Researcher: The standout residue at this site is the serine of an Asp-Ser-Leu motif, at the start of a helix. The target is a phosphopantetheine-binding protein, and the design is a 76-residue minibinder.

Target sequence: MNEQAFANELAKLLEVTVDQLHVDAALGHFDNWDSLTQISVLALVRDQYQRTLSNDVFDKIATYGELLASINEAGSEGKRK

Starting binder: SPENEIRARVELAFFERDGRPIARITITVSRGRRARTMTIEVDMRDDGAVPVSELVIAAHNRYRSFQREAERELAQ

Predicted structure:
């Protein structure tokens, strides 16, 4: 997946600058990190990056880097064919 | 103070209506006992006309507009 493009889109949803999305950034510290942003991320990843994240993924991660890892892991589980 | 704190809560439900998968997003903005609520339903079926992500992001933007208006109204 194109990490820069994803970071730009996530920053728009969170209403922050892309500079704030470093690998250790705690997603829960952003005011807009709520269920609406989370469903927007699921839809974005599914339709634009061809990967399906489980709704419970956001219970398991805390940082932007962990979110990226989950997206990449979903591609592996989706069989790379 | 806690009673003067404005809070926003987003709740999400998935269900089916007439064979169509629907996401229902309920947005509540409150201050103490006062609250304003909006519900948005998004058709999650991708039938090729509009990607589902475009529909979800339009709902997201509408929620943020609603939230800001509700916060202004509740701040008085």
């Amino acid at each position: 997946m194109n990490e820069q493009a994803f970071a730009n889109e996530l920053a728009k949803l969170l209403e922050v600058t892309v500079d704030q999305l470093h690998v250790d950034a705690a997603l829960g510290h952003f005011d807009n990190w709520d269920s609406l942003t989370q469903i927007s991320v699921l839809a974005l990843v599914r339709d634009q990056y061809q990967r399906t994240l489980s709704n419970d993924v956001f219970d398991k991660i805390a940082t932007y880097g962990e979110l990226l890892a989950s997206i990449n892991e979903a591609g592996s589980e989706g069989k790379r064919k | 103070s806690p009673e003067n704190e404005i809070r926003a809560r987003v709740e999400l439900a998935f269900f089916e209506r007439d064979g169509r998968p629907i996401a229902r997003i309920t947005i509540t903005v409150s201050r103490g006992r006062r609250a304003r609520t909006m519900t948005i339903e998004v058709d999650m079926r991708d039938d090729g006309a509009v990607p589902v992500s475009e529909l979800v992001i339009a709902a997201h933007n509408r929620y943020r507009s609603f939230q800001r208006e509700a916060e202004r109204e509740l701040a008085q």

How do they meet?

Modeller: That serine is the target's Ser35. Its helix presents hydrophobic Leu36, Ile39 and Ala43, with acidic Glu15, Asp34 and Asp47 nearby. The binder brings its first strand and its helix against this surface. All structures here are computed, as is every verdict on whether an edit strengthens binding, weakens it or leaves it alone.

Researcher: What does Leu12→Gln do, on the binder's first strand?

Modeller: It scores level with the start, which remains the current lead. Glutamine rests against the target's Ile39 just as leucine does, so this contact seems to tolerate a polar tip.

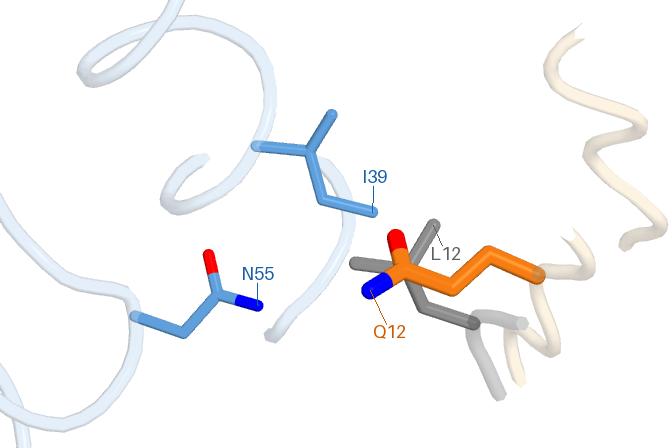
Leu12→Gln near the target's Ile39 and Asn55, with the old side chain gray, the new one orange and target residues blue. The close-ups each come from a single predicted structure, whose polar contacts are dashed; the text goes by what most predictions agree on, which may be fewer bonds.

Researcher: And Ile25→Asn, on the second strand?

Modeller: That is a predicted gain and becomes the current lead. Isoleucine only grazes the target's Ile39, whereas asparagine hydrogen-bonds to Ser35 and touches Leu36. Elsewhere, the binder's Met44 backbone and Ser53 gain hydrogen bonds to the target's Arg46 and Asp47 respectively, while binder His60 loses one to Ser40. The amide may suit the serine's hydroxyl in this pose, though the other adjustments could contribute.

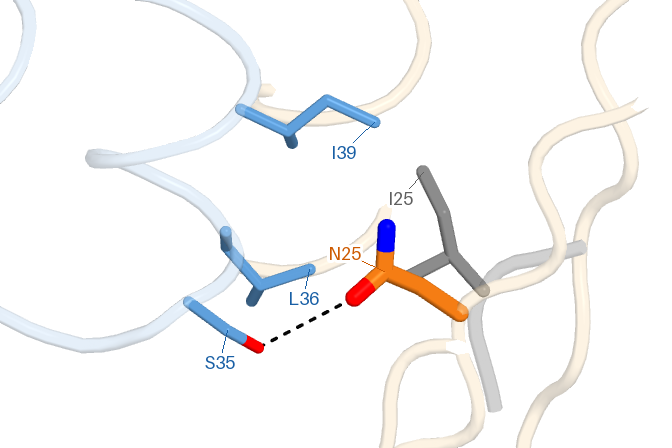
Ile25→Asn with the target's Ser35, Leu36 and Ile39.

Researcher: How about Arg64→Glu, in the binder's helix?

Modeller: It scores far below the current lead and is dropped. Arginine forms a salt bridge with the target's Asp34, hydrogen-bonds to Thr37 and the Asn32 backbone, and lies against Leu36. With glutamate, the binder has no reliably predicted placement. Putting a negative charge beside Asp34 probably causes repulsion.

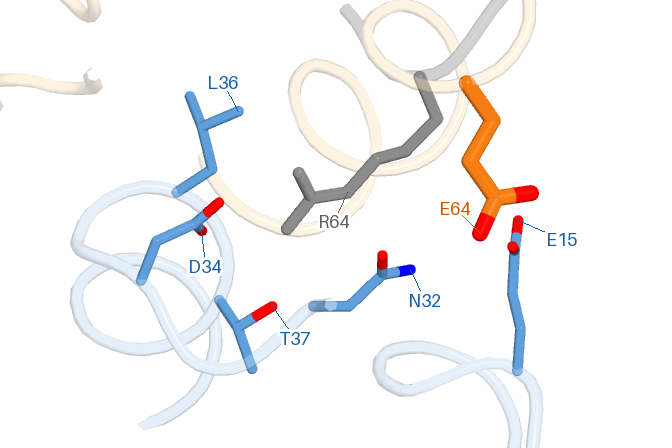
Arg64→Glu, overlaid on the earlier design's pose, with the target's Glu15, Asn32, Asp34, Leu36 and Thr37.

Researcher: What about Leu12→Gln now that the binder carries Asn25?

Modeller: The score is about unchanged, so leucine stays. Here leucine touches the target's Ser35, while glutamine meets Ile39 and hydrogen-bonds to its backbone. The binder shifts, and its Asn25 trades Ser35 and Leu36 for Ile39. The new and lost contacts may simply cancel.

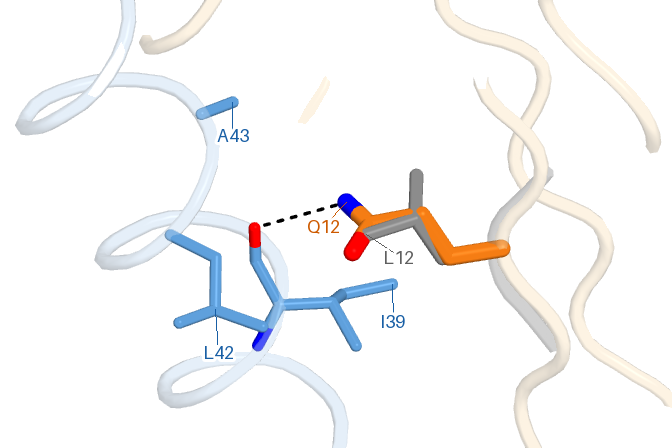
Leu12→Gln, with the old binder overlaid on the new pose, beside the target's Ile39, Leu42 and Ala43.

Researcher: What happens with Ile57→Tyr, in the helix?

Modeller: The variant is inferior by the score and is set aside. Both side chains contact the target's Leu13. Binder His60 regains its hydrogen bond to Ser40, while binder Phe14 leaves Ile39. The ring may fit less comfortably, but these contacts offer no clear explanation.

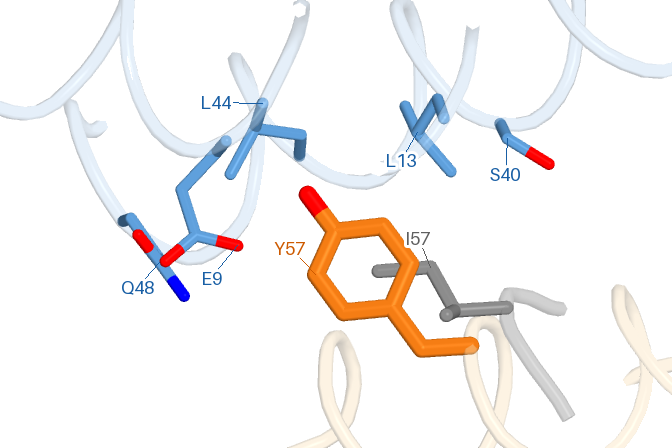
Ile57→Tyr with the target's Glu9, Leu13, Ser40, Leu44 and Gln48.

Researcher: And Tyr63→Leu, further along that helix?

Modeller: It scores above the current lead and takes its place. Both residues lie against the target's Leu36, and a compact aliphatic side chain may fit it better than a phenol ring. The contacts alone don't settle that. The binder's Asn25 also loses its hydrogen bond to Ser35, so a favorable score evidently doesn't depend on that bond.

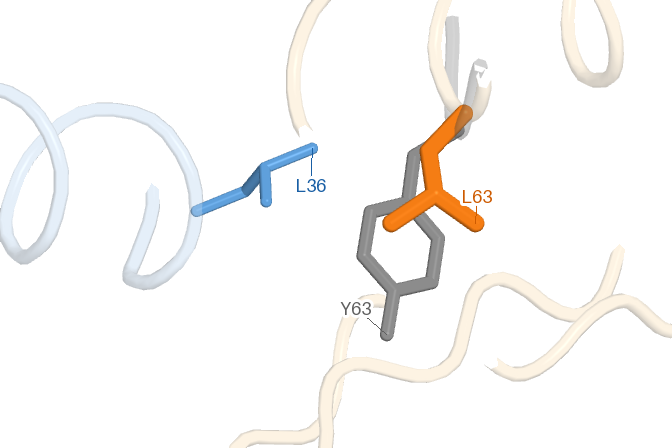
Tyr63→Leu beside the target's Leu36.

Researcher: How does Arg68→Asn fare, toward the helix's end?

Modeller: It brings a predicted loss, and arginine stays. Arginine makes a salt bridge with the target's Glu15, which the short, neutral asparagine hardly reaches. Losing that attraction probably matters in this pose, even though the like charges of binder Asp46 and target Asp47 are no longer close.

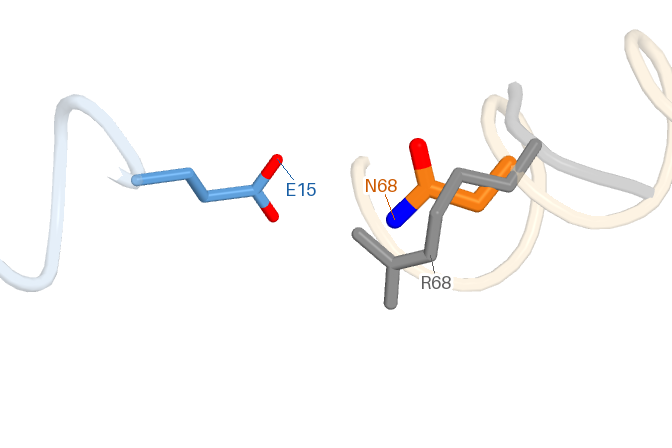
Arg68→Asn beside the target's Glu15.

Researcher: What about His60→Thr, in the middle of the helix?

Modeller: This edit scores below the current lead and is not kept. Histidine spans the target's Leu13, Leu36 and Thr37, hydrogen-bonding to the Leu13 backbone. Threonine keeps Leu36, bonding to its backbone and to Ser40, but gives up Leu13 and Thr37. The new hydrogen bonds apparently can't replace the ring's reach.

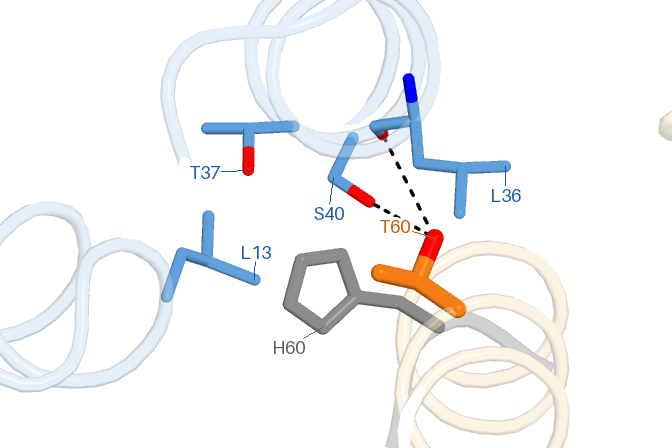
His60→Thr with the target's Leu13, Leu36, Thr37 and Ser40.

Researcher: And Val10→Tyr, on the first strand?

Modeller: The predicted loss is large, so valine remains. Valine sits against the target's Asp34 and Leu36, while tyrosine meets Ser35, Leu36 and Ile39 in a shifted pose. The binder's Phe14 moves from Ile39 to Arg46, and its Leu12 and Asn25 lose Ser35 and Leu36 respectively. Despite new contacts along the binder's helix, the bulky ring seems to force a poorer fit.

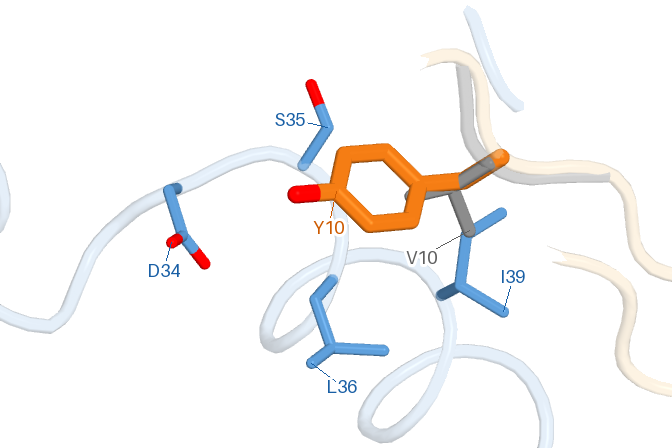
Val10→Tyr, with the old binder overlaid on the new pose, beside the target's Asp34, Ser35, Leu36 and Ile39.

Researcher: What does Val56→Ile do, in the helix?

Modeller: It is far superior by the score and becomes the current lead. Valine touches the target's Ile39, Ser40 and Ala43. Isoleucine settles against Ala43 and Leu44 as the binder repositions. Binder Val10 leaves Asp34 and picks up Ser35 and Ile39, binder Leu12 exchanges Ser35 for Leu42, and binder Phe14 leaves Ile39. One extra methylene group appears to favor a pose that matches hydrophobic surfaces better.

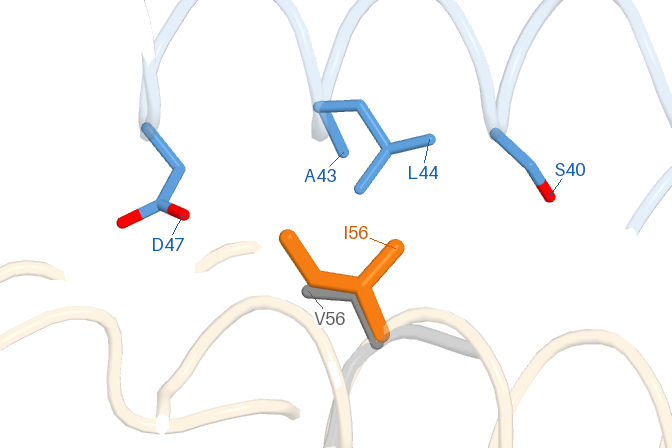
Val56→Ile, with the old binder overlaid on the new pose, beside the target's Ser40, Ala43, Leu44 and Asp47.

Researcher: How about Glu11→Met, on the first strand?

Modeller: There is no real predicted gain or loss, and glutamate stays. Either residue is only marginally in contact with the target's Ile39. Binder Ser53 loses a hydrogen bond to the target's Glu9, with no evident cost.

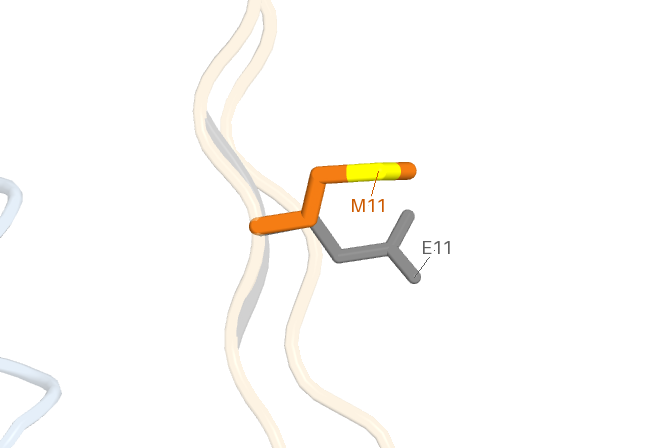
Glu11→Met, with no target residue near enough to draw.

Researcher: And Glu11→Arg?

Modeller: It scores on a par with the current lead, which stands. Arginine also just skims the target's Ile39. Since negative, hydrophobic and positive side chains fare alike, this position probably contributes little to the interface.

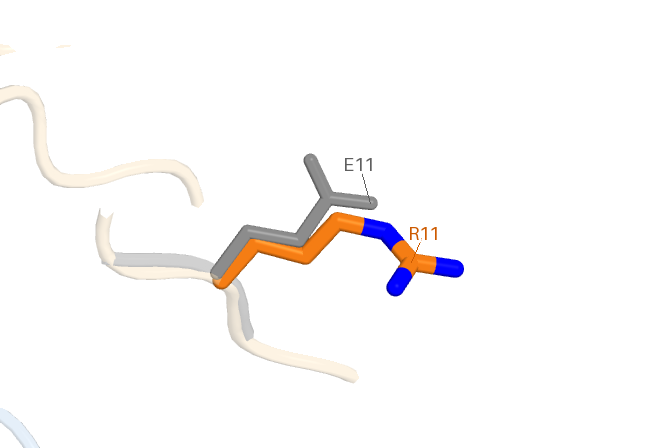
Glu11→Arg, with no target residue in drawing range.

Researcher: What happens with Asn25→Leu, on the second strand?

Modeller: The two are about equal by the score, so asparagine is retained. In the present pose, asparagine only brushes the target's Ile39, while leucine makes fuller contact. That brings no clear benefit, and asparagine's earlier advantage may have been specific to the earlier pose.

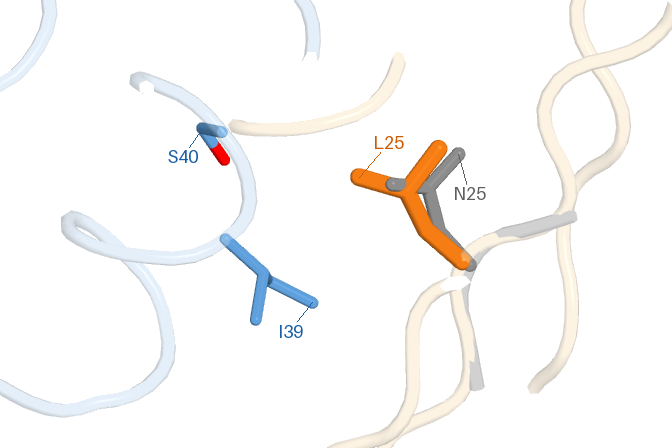
Asn25→Leu with the target's Ile39 and Ser40.

Researcher: And Arg68→Lys, in the helix?

Modeller: The score holds roughly steady, and the edit isn't adopted. Arginine now lacks its salt bridge and only skirts the target's Glu15 and Asn32, while lysine has no lasting contact. There seems little left to lose here, and the charge is preserved anyway. Added contacts from the binder's Leu12, Phe14 and Ile57 make no evident difference.

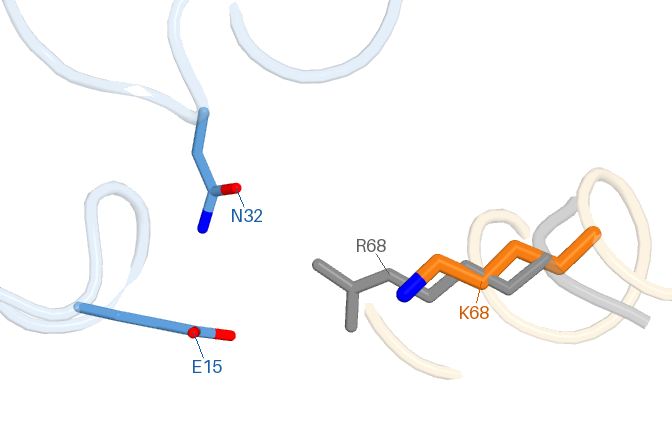
Arg68→Lys with the target's Glu15 and Asn32.

Researcher: How does Ile56→Phe fare, also in the helix?

Modeller: It is neither superior nor inferior by the score, so isoleucine stays. Phenylalanine keeps the target's Ala43 and Leu44 and extends to Asp47. Binder Leu12 also reaches Ala43, and binder His60 hydrogen-bonds to the Leu13 backbone. The patch seems to have room for a ring without rewarding the extra bulk.

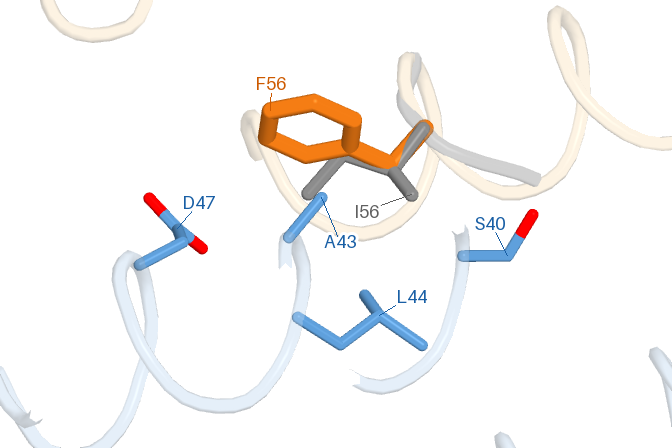
Ile56→Phe with the target's Ser40, Ala43, Leu44 and Asp47.

Researcher: What about Arg64→Gln, two turns along?

Modeller: It scores about the same as the current lead, which is unchanged. Glutamine gives up arginine's salt bridge to the target's Asp34 and hydrogen bond to Thr37, retaining only a faint touch on Leu36, with another on Glu15. Contacts elsewhere are both gained and lost. The salt bridge thus looks dispensable in this pose, suggesting that glutamate's large loss comes mainly from its negative charge, though that trial uses an earlier design.

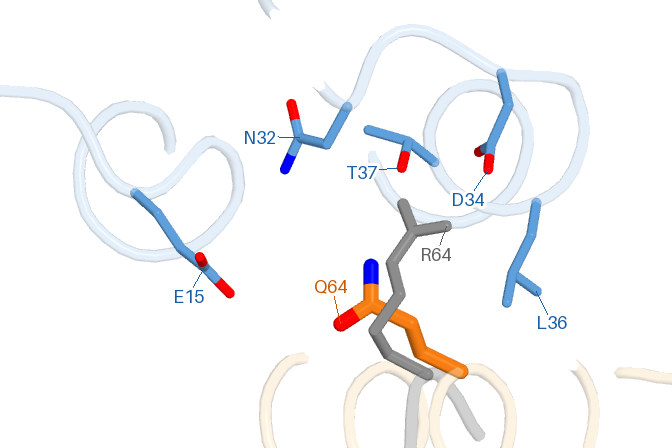
Arg64→Gln with the target's Glu15, Asn32, Asp34, Leu36 and Thr37.

Researcher: Which design comes out best overall?

Modeller: The one carrying Ile25→Asn, Tyr63→Leu and Val56→Ile. It scores far above the start, and its interface is confidently predicted.

Final binder: SPENEIRARVELAFFERDGRPIARNTITVSRGRRARTMTIEVDMRDDGAVPVSELIIAAHNRLRSFQREAERELAQ

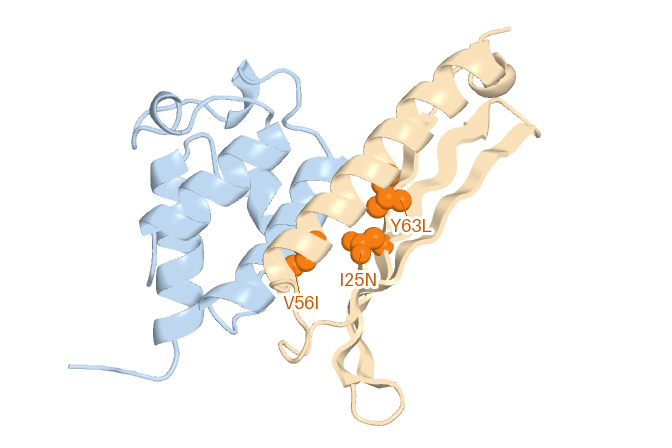
The whole final complex, with the target pale blue, the binder pale orange and side chains that differ from the start as orange spheres.

Researcher: So what does this target want from a binder?

Modeller: The predictions favor hydrophobic coverage of the helix that starts at the target's Ser35. On the binder, that means isoleucine or phenylalanine at 56 against Ala43 and Leu44, leucine at 63 against Leu36, and a small valine at 10 beside Ser35, Leu36 and Ile39. They also favor histidine at 60, spanning the target's Leu13 and Leu36, and isoleucine at 57, near its Glu9 and Lys12.

Binder position 64, by the target's Asp34, accepts arginine or neutral glutamine. Arginine at 68 appears useful when it can reach the target's Glu15. Binder positions 11 and 12 tolerate the substitutions tried, and 25 takes asparagine or leucine in the final pose. Above all, the predictions argue against an acid at 64 or a bulky ring at 10, and they also disfavor tyrosine at 57 and shortening His60 to threonine.